Student: The target is 2-amino-4-hydroxy-6-hydroxymethyldihydropteridine pyrophosphokinase from Thioclava.

Target sequence: MDTNYLVAFGANLPSQFGSPRTTLCAAIERLEQLGFSLVAASRFWSTPAVPEGSGPDFVNACCKMRSSLQPRDALAQLHGVEEEFGRVREGRWSARVVDIDLIASEDRVLPDRESFLRWKNLPPEAQQRDAPTDLILPHPRLQDRAFVLIPLAEIAPLWRHPITGDSVMEMLAALPEAEKNPISPL

Starting minibinder sequence: MSEEEDREFLRILTEYVSRKGVRPIPAEAMPMKDGQLIIIDDTVYVRYGDWVYLVPRELFDEFLDEKLR

The predicted pose of the binder on its target:
Amino acid sequence: MDTNYLVAFGANLPSQFGSPRTTLCAAIERLEQLGFSLVAASRFWSTPAVPEGSGPDFVNACCKMRSSLQPRDALAQLHGVEEEFGRVREGRWSARVVDIDLIASEDRVLPDRESFLRWKNLPPEAQQRDAPTDLILPHPRLQDRAFVLIPLAEIAPLWRHPITGDSVMEMLAALPEAEKNPISPL
Amino acid sequence: MSEEEDREFLRILTEYVSRKGVRPIPAEAMPMKDGQLIIIDDTVYVRYGDWVYLVPRELFDEFLDEKLR
């Protein structure tokens, strides 16, 4: 049967599709062509790059998308679209044209509660360095990311984290205002 | 969130905004699928059944504040 997925999008560089905003629209459309059904879409939001001066502002958005794919296959399709969209040069580094993150598959905890908690509780630098070998859902850092929670609150405000029980609105309210204030609607 | 929870959310939302005077348009007038909620600029577009509701963003924010207290 079909599963609801919460998906986050980001882009901060011009691409073959045009502006970052147009790139996100193209990515959403591409996922629809691949069999995802768009259930809800947030506005686009402007988010400063971190650290300050590291790049242009990001455009972020979230969607609720329905698919018959299981979570691992859904993730593979998201990565496939990222790869299809490719990379562009940003100074001496290359950056993805679009970042697409799988945030949640309904209330699922993957691989299991114990494994999820181990990953969620890693220090941030360890999370960045030690990429998991299996799918971790919900995204282990979603509760710390204003650029995810702000657009997500527009389309899934009552979704509850299956581990903590917090709703999206509660998670957003818990973040410092300094992390939320720089993020503005486009 | 399950499809049932999504529909219940939309039912509560559309009922709320109707009491605030929002009058929907026939769904044939817009390329939206039943159950979709799309936010563009200052308008939240909601298709519920055969109707599309054009909800001002401020009213939608008010709804969220009232339902999440």
């Amino acid at each position: 049967m079909d599963t609801n997925y919460l998906v986050a999008f980001g882009a901060n560089l011009p691409s073959q599709f045009g502006s970052p905003r147009t790139t996100l629209c193209a990515a959403i459309e591409r996922l629809e062509q691949l069999g995802f059904s768009l259930v809800a879409a947030s506005r686009f939001w402007s988010t400063p790059a971190v650290p300050e001066g590291s790049g242009p502002d990001f455009v972020n958005a979230c969607c609720k998308m329905r698919s018959s794919l299981q979570p691992r296959d859904a993730l593979a399709q998201l990565h496939g679209v990222e790869e299809e969209f490719g990379r562009v040069r940003e100074g001496r580094w290359s950056a993805r044209v679009v970042d697409i993150d799988l945030i949640a598959s309904e209330d699922r905890v993957l691989p299991d509660r114990e494994s999820f908690l181990r990953w969620k509780n890693l220090p941030p630098e360890a999370q960045q360095r030690d990429a998991p070998t299996d799918l971790i859902l919900p995204h282990p850092r979603l509760q710390d990311r204003a650029f995810v929670l702000i657009p997500l609150a527009e389309i899934a405000p009552l979704w509850r984290h299956p581990i903590t029980g917090d709703s999206v609105m509660e998670m957003l309210a818990a973040l410092p205002e300094a992390e939320k204030n720089p993020i503005s609607p486009l | 969130m399950s499809e049932e929870e999504d529909r219940e959310f939309l039912r509560i939302l559309t009922e709320y905004v109707s009491r605030k005077g929002v009058r929907p348009i026939p769904a044939e007038a817009m390329p939206m699928k039943d159950g979709q909620l799309i936010i563009i600029d200052d308008t939240v577009y909601v298709r519920y059944g055969d109707w599309v509701y054009l909800v001002p963003r401020e009213l939608f924010d008010e709804f969220l504040d009232e339902k999440l207290r």

Every structure and binding outcome discussed here is computed rather than measured.

I'm tempted to drop the binder replacement L37N from the panel. Would that mean missing a better binder?

Tutor: No, drop it; predicted binding declines. Leu37, in the binder's first strand, makes backbone hydrogen bonds with target Val39 and Ala41. With asparagine, the binder cannot be placed reliably on the target. A short polar side chain may unsettle the strand pairing, but that is an inference.

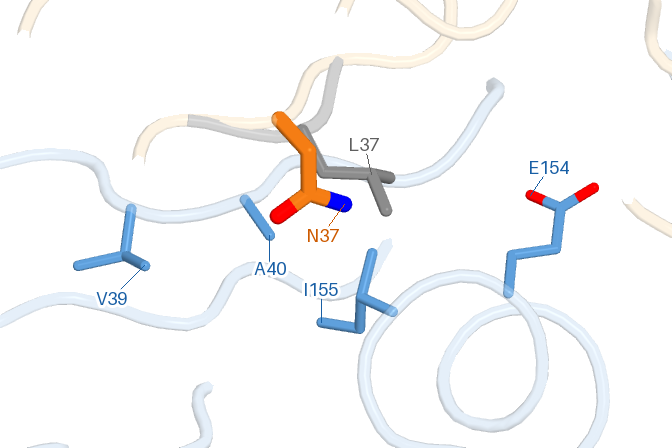
L37N beside target Val39, Ala40, Glu154 and Ile155, with the old side chain in gray, the new one in orange and target residues in blue. Throughout, dashed lines are the polar contacts of just the one model drawn; the description keeps to bonds found in a majority of the models.

Student: What happens to binding in the L64R variant?

Tutor: It is predicted to stay put, so the parent sequence keeps leucine. Leu64, in the binder's second helix, rests against target Pro157, and so does arginine. Its long hydrocarbon stem can probably stand in for leucine against the proline ring.

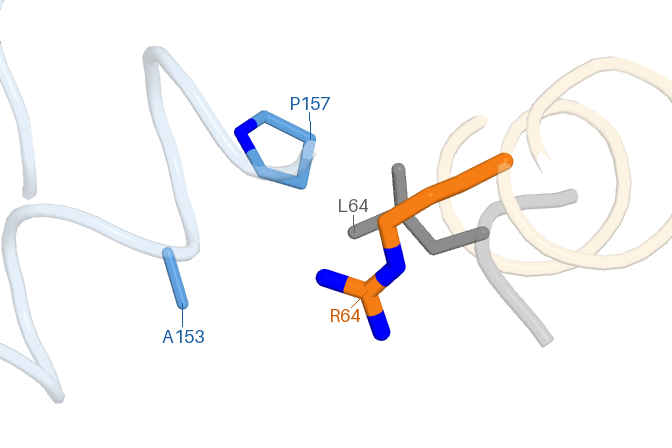
L64R with target Ala153 and Pro157.

Student: For binding to the target, is the R57Y variant an upgrade or a downgrade?

Tutor: A large predicted upgrade. Arg57, also in the binder's second helix, lies against target Arg43, bringing positive charges together. Tyrosine sits against both Arg43 and Glu154 of the target and hydrogen bonds to them. The gain likely combines relief from repulsion with a better fit to this charged pair. R57Y becomes part of the parent sequence.

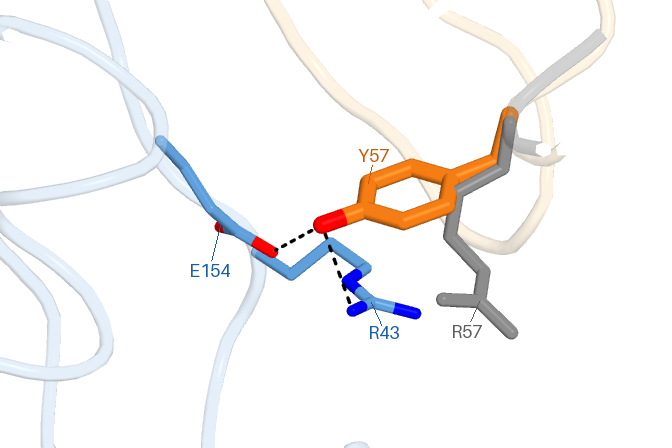
R57Y with target Arg43 and Glu154.

Student: After the Y57F replacement, does binding go down?

Tutor: Yes, predicted binding goes down. Phenylalanine still lies against target Arg43 and Glu154, but it lacks the hydroxyl and loses the hydrogen bonds. A salt bridge from binder Asp41 to target Arg21 also disappears. This suggests that the ring supplies only part of tyrosine's benefit. Tyr57 stays.

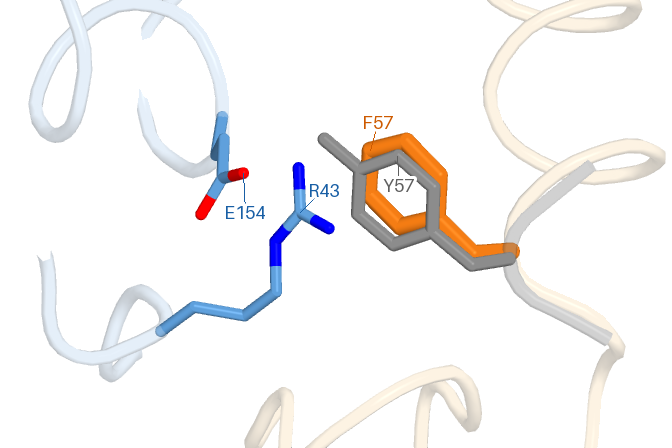
Y57F with target Arg43 and Glu154.

Student: Does the D6E variant retain, exceed or fall short of the binding of the parent sequence?

Tutor: It falls short in the prediction. Asp6, in the binder's first helix, hydrogen bonds to target Asn4 and forms salt bridges with target Lys64 and Arg66. The longer glutamate keeps all of these, though binder Glu3 loses its contact with Arg66. The contacts at position 6 itself don't explain the decline.

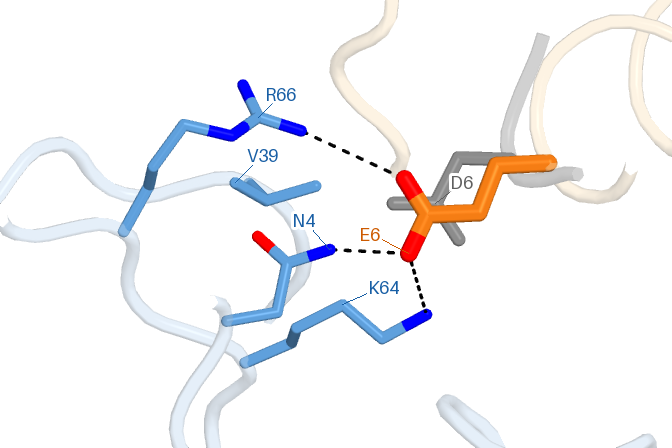
D6E with target Asn4, Val39, Lys64 and Arg66.

Student: Is I38M expected to increase the binder's affinity?

Tutor: No, a decrease is expected. Ile38, in the binder's first strand, nestles against target Leu38, Ala40 and Ala41. Methionine reaches Leu38 and Ala41 but misses Ala40. Both side chains are nonpolar, so shape probably matters: compact, branched isoleucine seems to cover this patch better than a flexible chain.

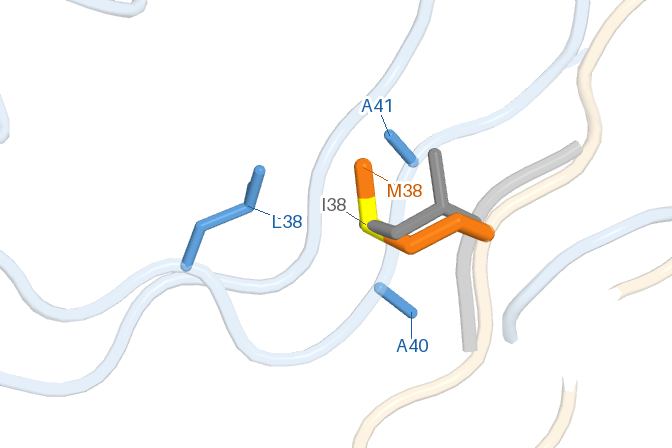
I38M with target Leu38, Ala40 and Ala41.

Student: If I leave L64D out of the panel, would I miss a better binder?

Tutor: No, modelled binding declines. Aspartate hardly reaches target Pro157, where leucine sits snugly, and the salt bridge from binder Asp41 to target Arg21 is lost. Since arginine is tolerated here, the likely requirement is enough hydrocarbon to meet the proline, which a short acid cannot offer.

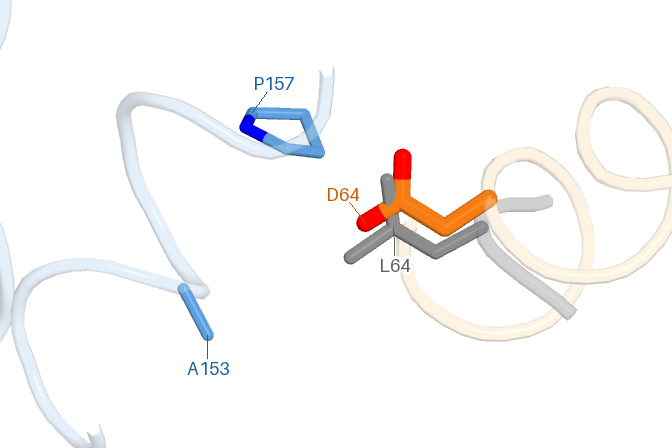
L64D with target Ala153 and Pro157.

Student: What happens to binding in the Y57A variant?

Tutor: It is predicted to fall steeply. Alanine only grazes target Arg43, giving up tyrosine's packing and hydrogen bonds with that residue and target Glu154. Binder Asp61 gains a salt bridge to Arg43 but also comes near the negative Glu154, and binder Asp6 loses its bridge to target Arg66. Alanine is uncharged too, so tyrosine apparently does much more than avoid repulsion.

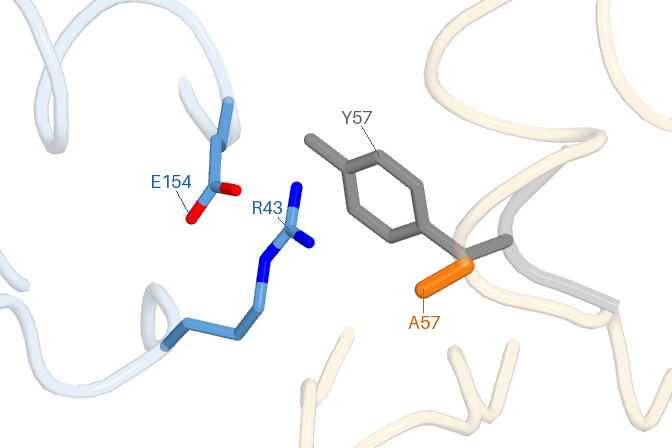
Y57A with target Arg43 and Glu154.

Student: Is the I39Y variant an upgrade or a downgrade for binding?

Tutor: A severe downgrade, as modelled. Binder Ile39 pairs its backbone with target Ala41 and fits against target Ser42, Arg43 and Glu154. With tyrosine, no trustworthy arrangement of the complex emerges, so its contacts are unknown. The ring may be too bulky to fit while the strands stay paired.

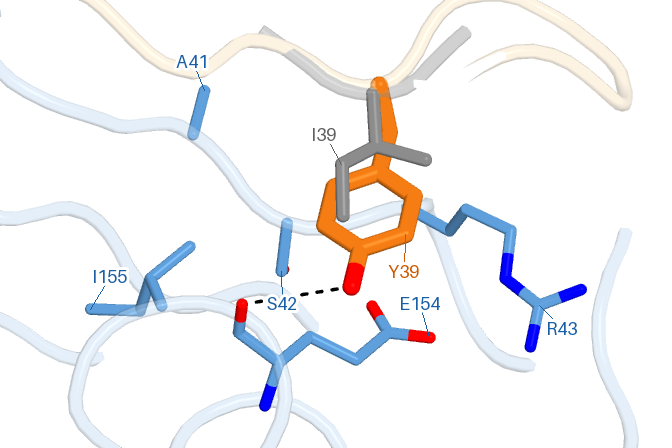
I39Y with target Ala41, Ser42, Arg43, Glu154 and Ile155.

Student: Does binding go down after the L37V replacement?

Tutor: Yes, computed binding goes down. Valine preserves the backbone hydrogen bonds to target Val39 and Ala41 and adds contact with target Ala40. However, binder Ile38 loses its contact with target Ala41, and binder Asp41 its salt bridge to target Arg21. Branching so near the backbone may shift the strand at its neighbours' expense.

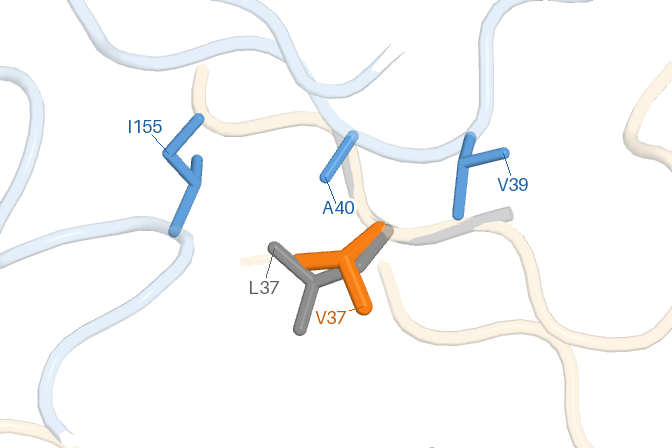
L37V with target Val39, Ala40 and Ile155.

Student: Does the D6N variant match the parent sequence's binding, exceed it or fall short?

Tutor: It is predicted to fall short. Asparagine has roughly aspartate's shape without the charge. It hydrogen bonds to target Lys64 but gives up the bond to target Asn4 and the salt bridges to Lys64 and Arg66. Binder Glu3 picks up a bridge to Arg66, apparently too little to compensate. Together with D6E, this suggests that both charge and length matter.

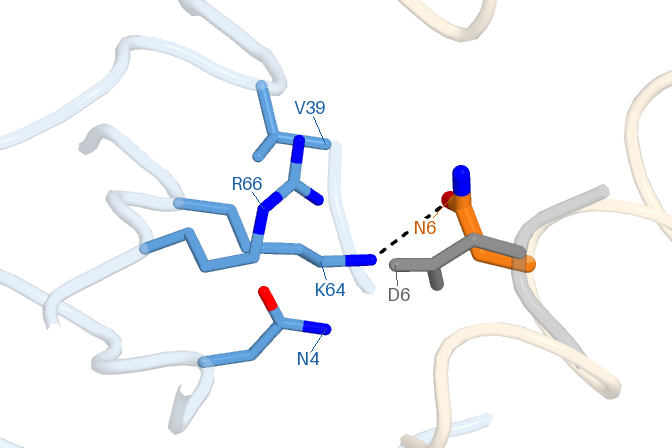
D6N with target Asn4, Val39, Lys64 and Arg66.

Student: Is E3A expected to increase affinity for the target?

Tutor: No, little change is expected. Glu3, in the binder's first helix, leans on target Arg66, while alanine merely brushes target Asn4 and Arg66. The glutamate's contact seems dispensable, which also makes its loss a poor explanation for D6E. The parent sequence keeps Glu3.

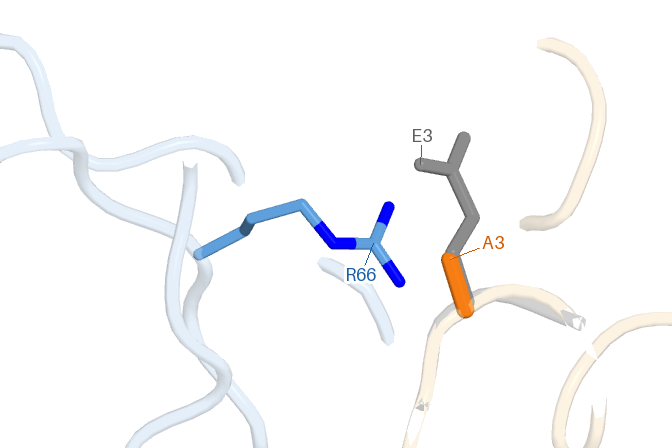
E3A with target Arg66.

Student: Would dropping I38Y from the panel mean missing a better binder?

Tutor: No, predicted binding declines sharply. Isoleucine's fit against target Leu38, Ala40 and Ala41 gives way to a glancing contact with Ala41. The large ring probably cannot settle on this patch, an even poorer match in shape than methionine.

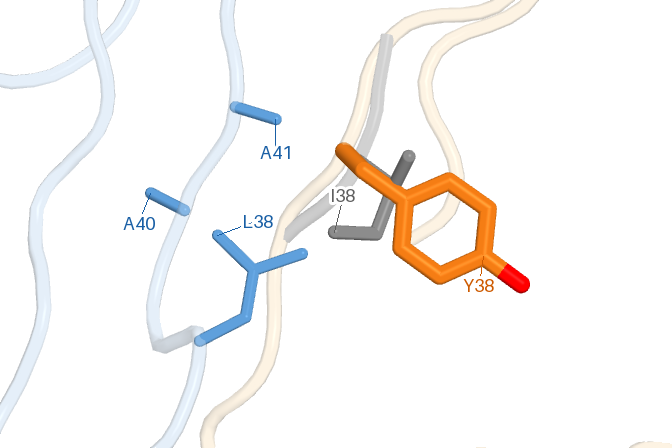
I38Y with target Leu38, Ala40 and Ala41.

Student: What happens to binding in the L37Q variant?

Tutor: It is predicted to go down. Glutamine keeps leucine's backbone hydrogen bonds with target Val39 and Ala41 and adds a bond to the backbone of target Glu154, so the contacts don't account for the result. With asparagine and valine also trailing, leucine's size and nonpolar character may together help seat the strand.

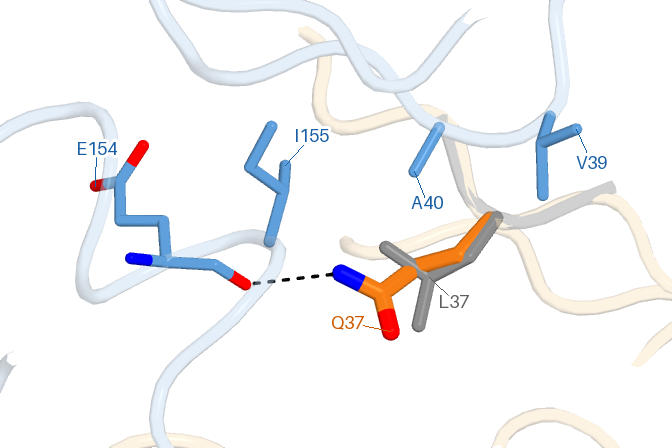
L37Q with target Val39, Ala40, Glu154 and Ile155.

Student: For binding, is the F60Y variant an upgrade or a downgrade?

Tutor: A predicted upgrade. Phe60, in the binder's second helix, scarcely meets target Glu154, whereas tyrosine hydrogen bonds to that residue's backbone. The added hydroxyl likely reaches a polar partner while the ring keeps its place. F60Y joins the parent sequence.

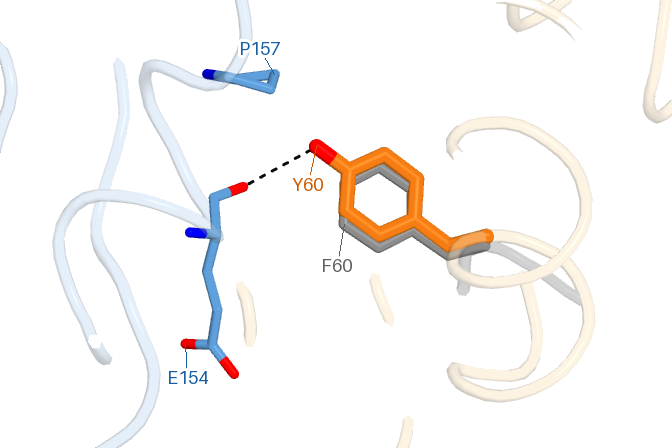
F60Y with target Glu154 and Pro157.

Student: Which variant ranks highest overall?

Tutor: The one carrying R57Y and F60Y. It is predicted to bind far better than the starting design, and its interface is modelled with confidence.

Its sequence: MSEEEDREFLRILTEYVSRKGVRPIPAEAMPMKDGQLIIIDDTVYVRYGDWVYLVPYELYDEFLDEKLR

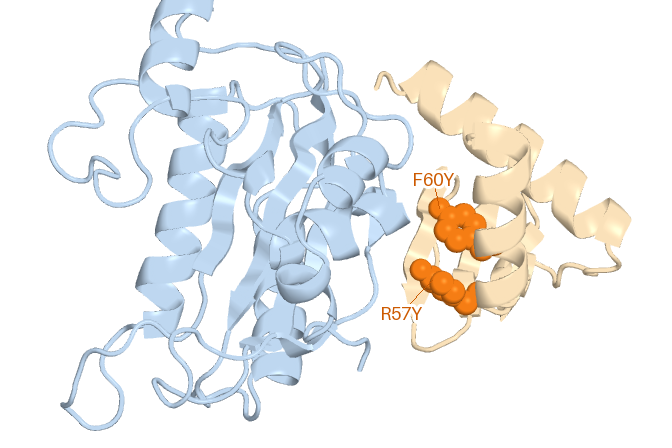
The whole final complex, with the target in pale blue, the binder in pale orange and the R57Y and F60Y side chains as orange spheres.

Student: What does this target want from a binder?

Tutor: The predictions favor a binder strand paired with the backbone of target Val39 and Ala41, carrying leucine at 37 and isoleucine at 38 and 39. Tyrosine at 38 or 39 is especially costly. Methionine at 38 and valine or an amide side chain at 37 are also best avoided.

Around target Arg43 and Glu154, they favor tyrosines at binder positions 57 and 60, whose hydroxyls offer hydrogen bonds that phenylalanine cannot. Position 57 fares much worse with positively charged arginine or tiny alanine.

Elsewhere, they favor a short acid, aspartate, at binder position 6, facing target Lys64 and Arg66. Binder position 64 does best with enough hydrocarbon to reach target Pro157, which leucine and arginine have and aspartate lacks, while position 3 tolerates alanine.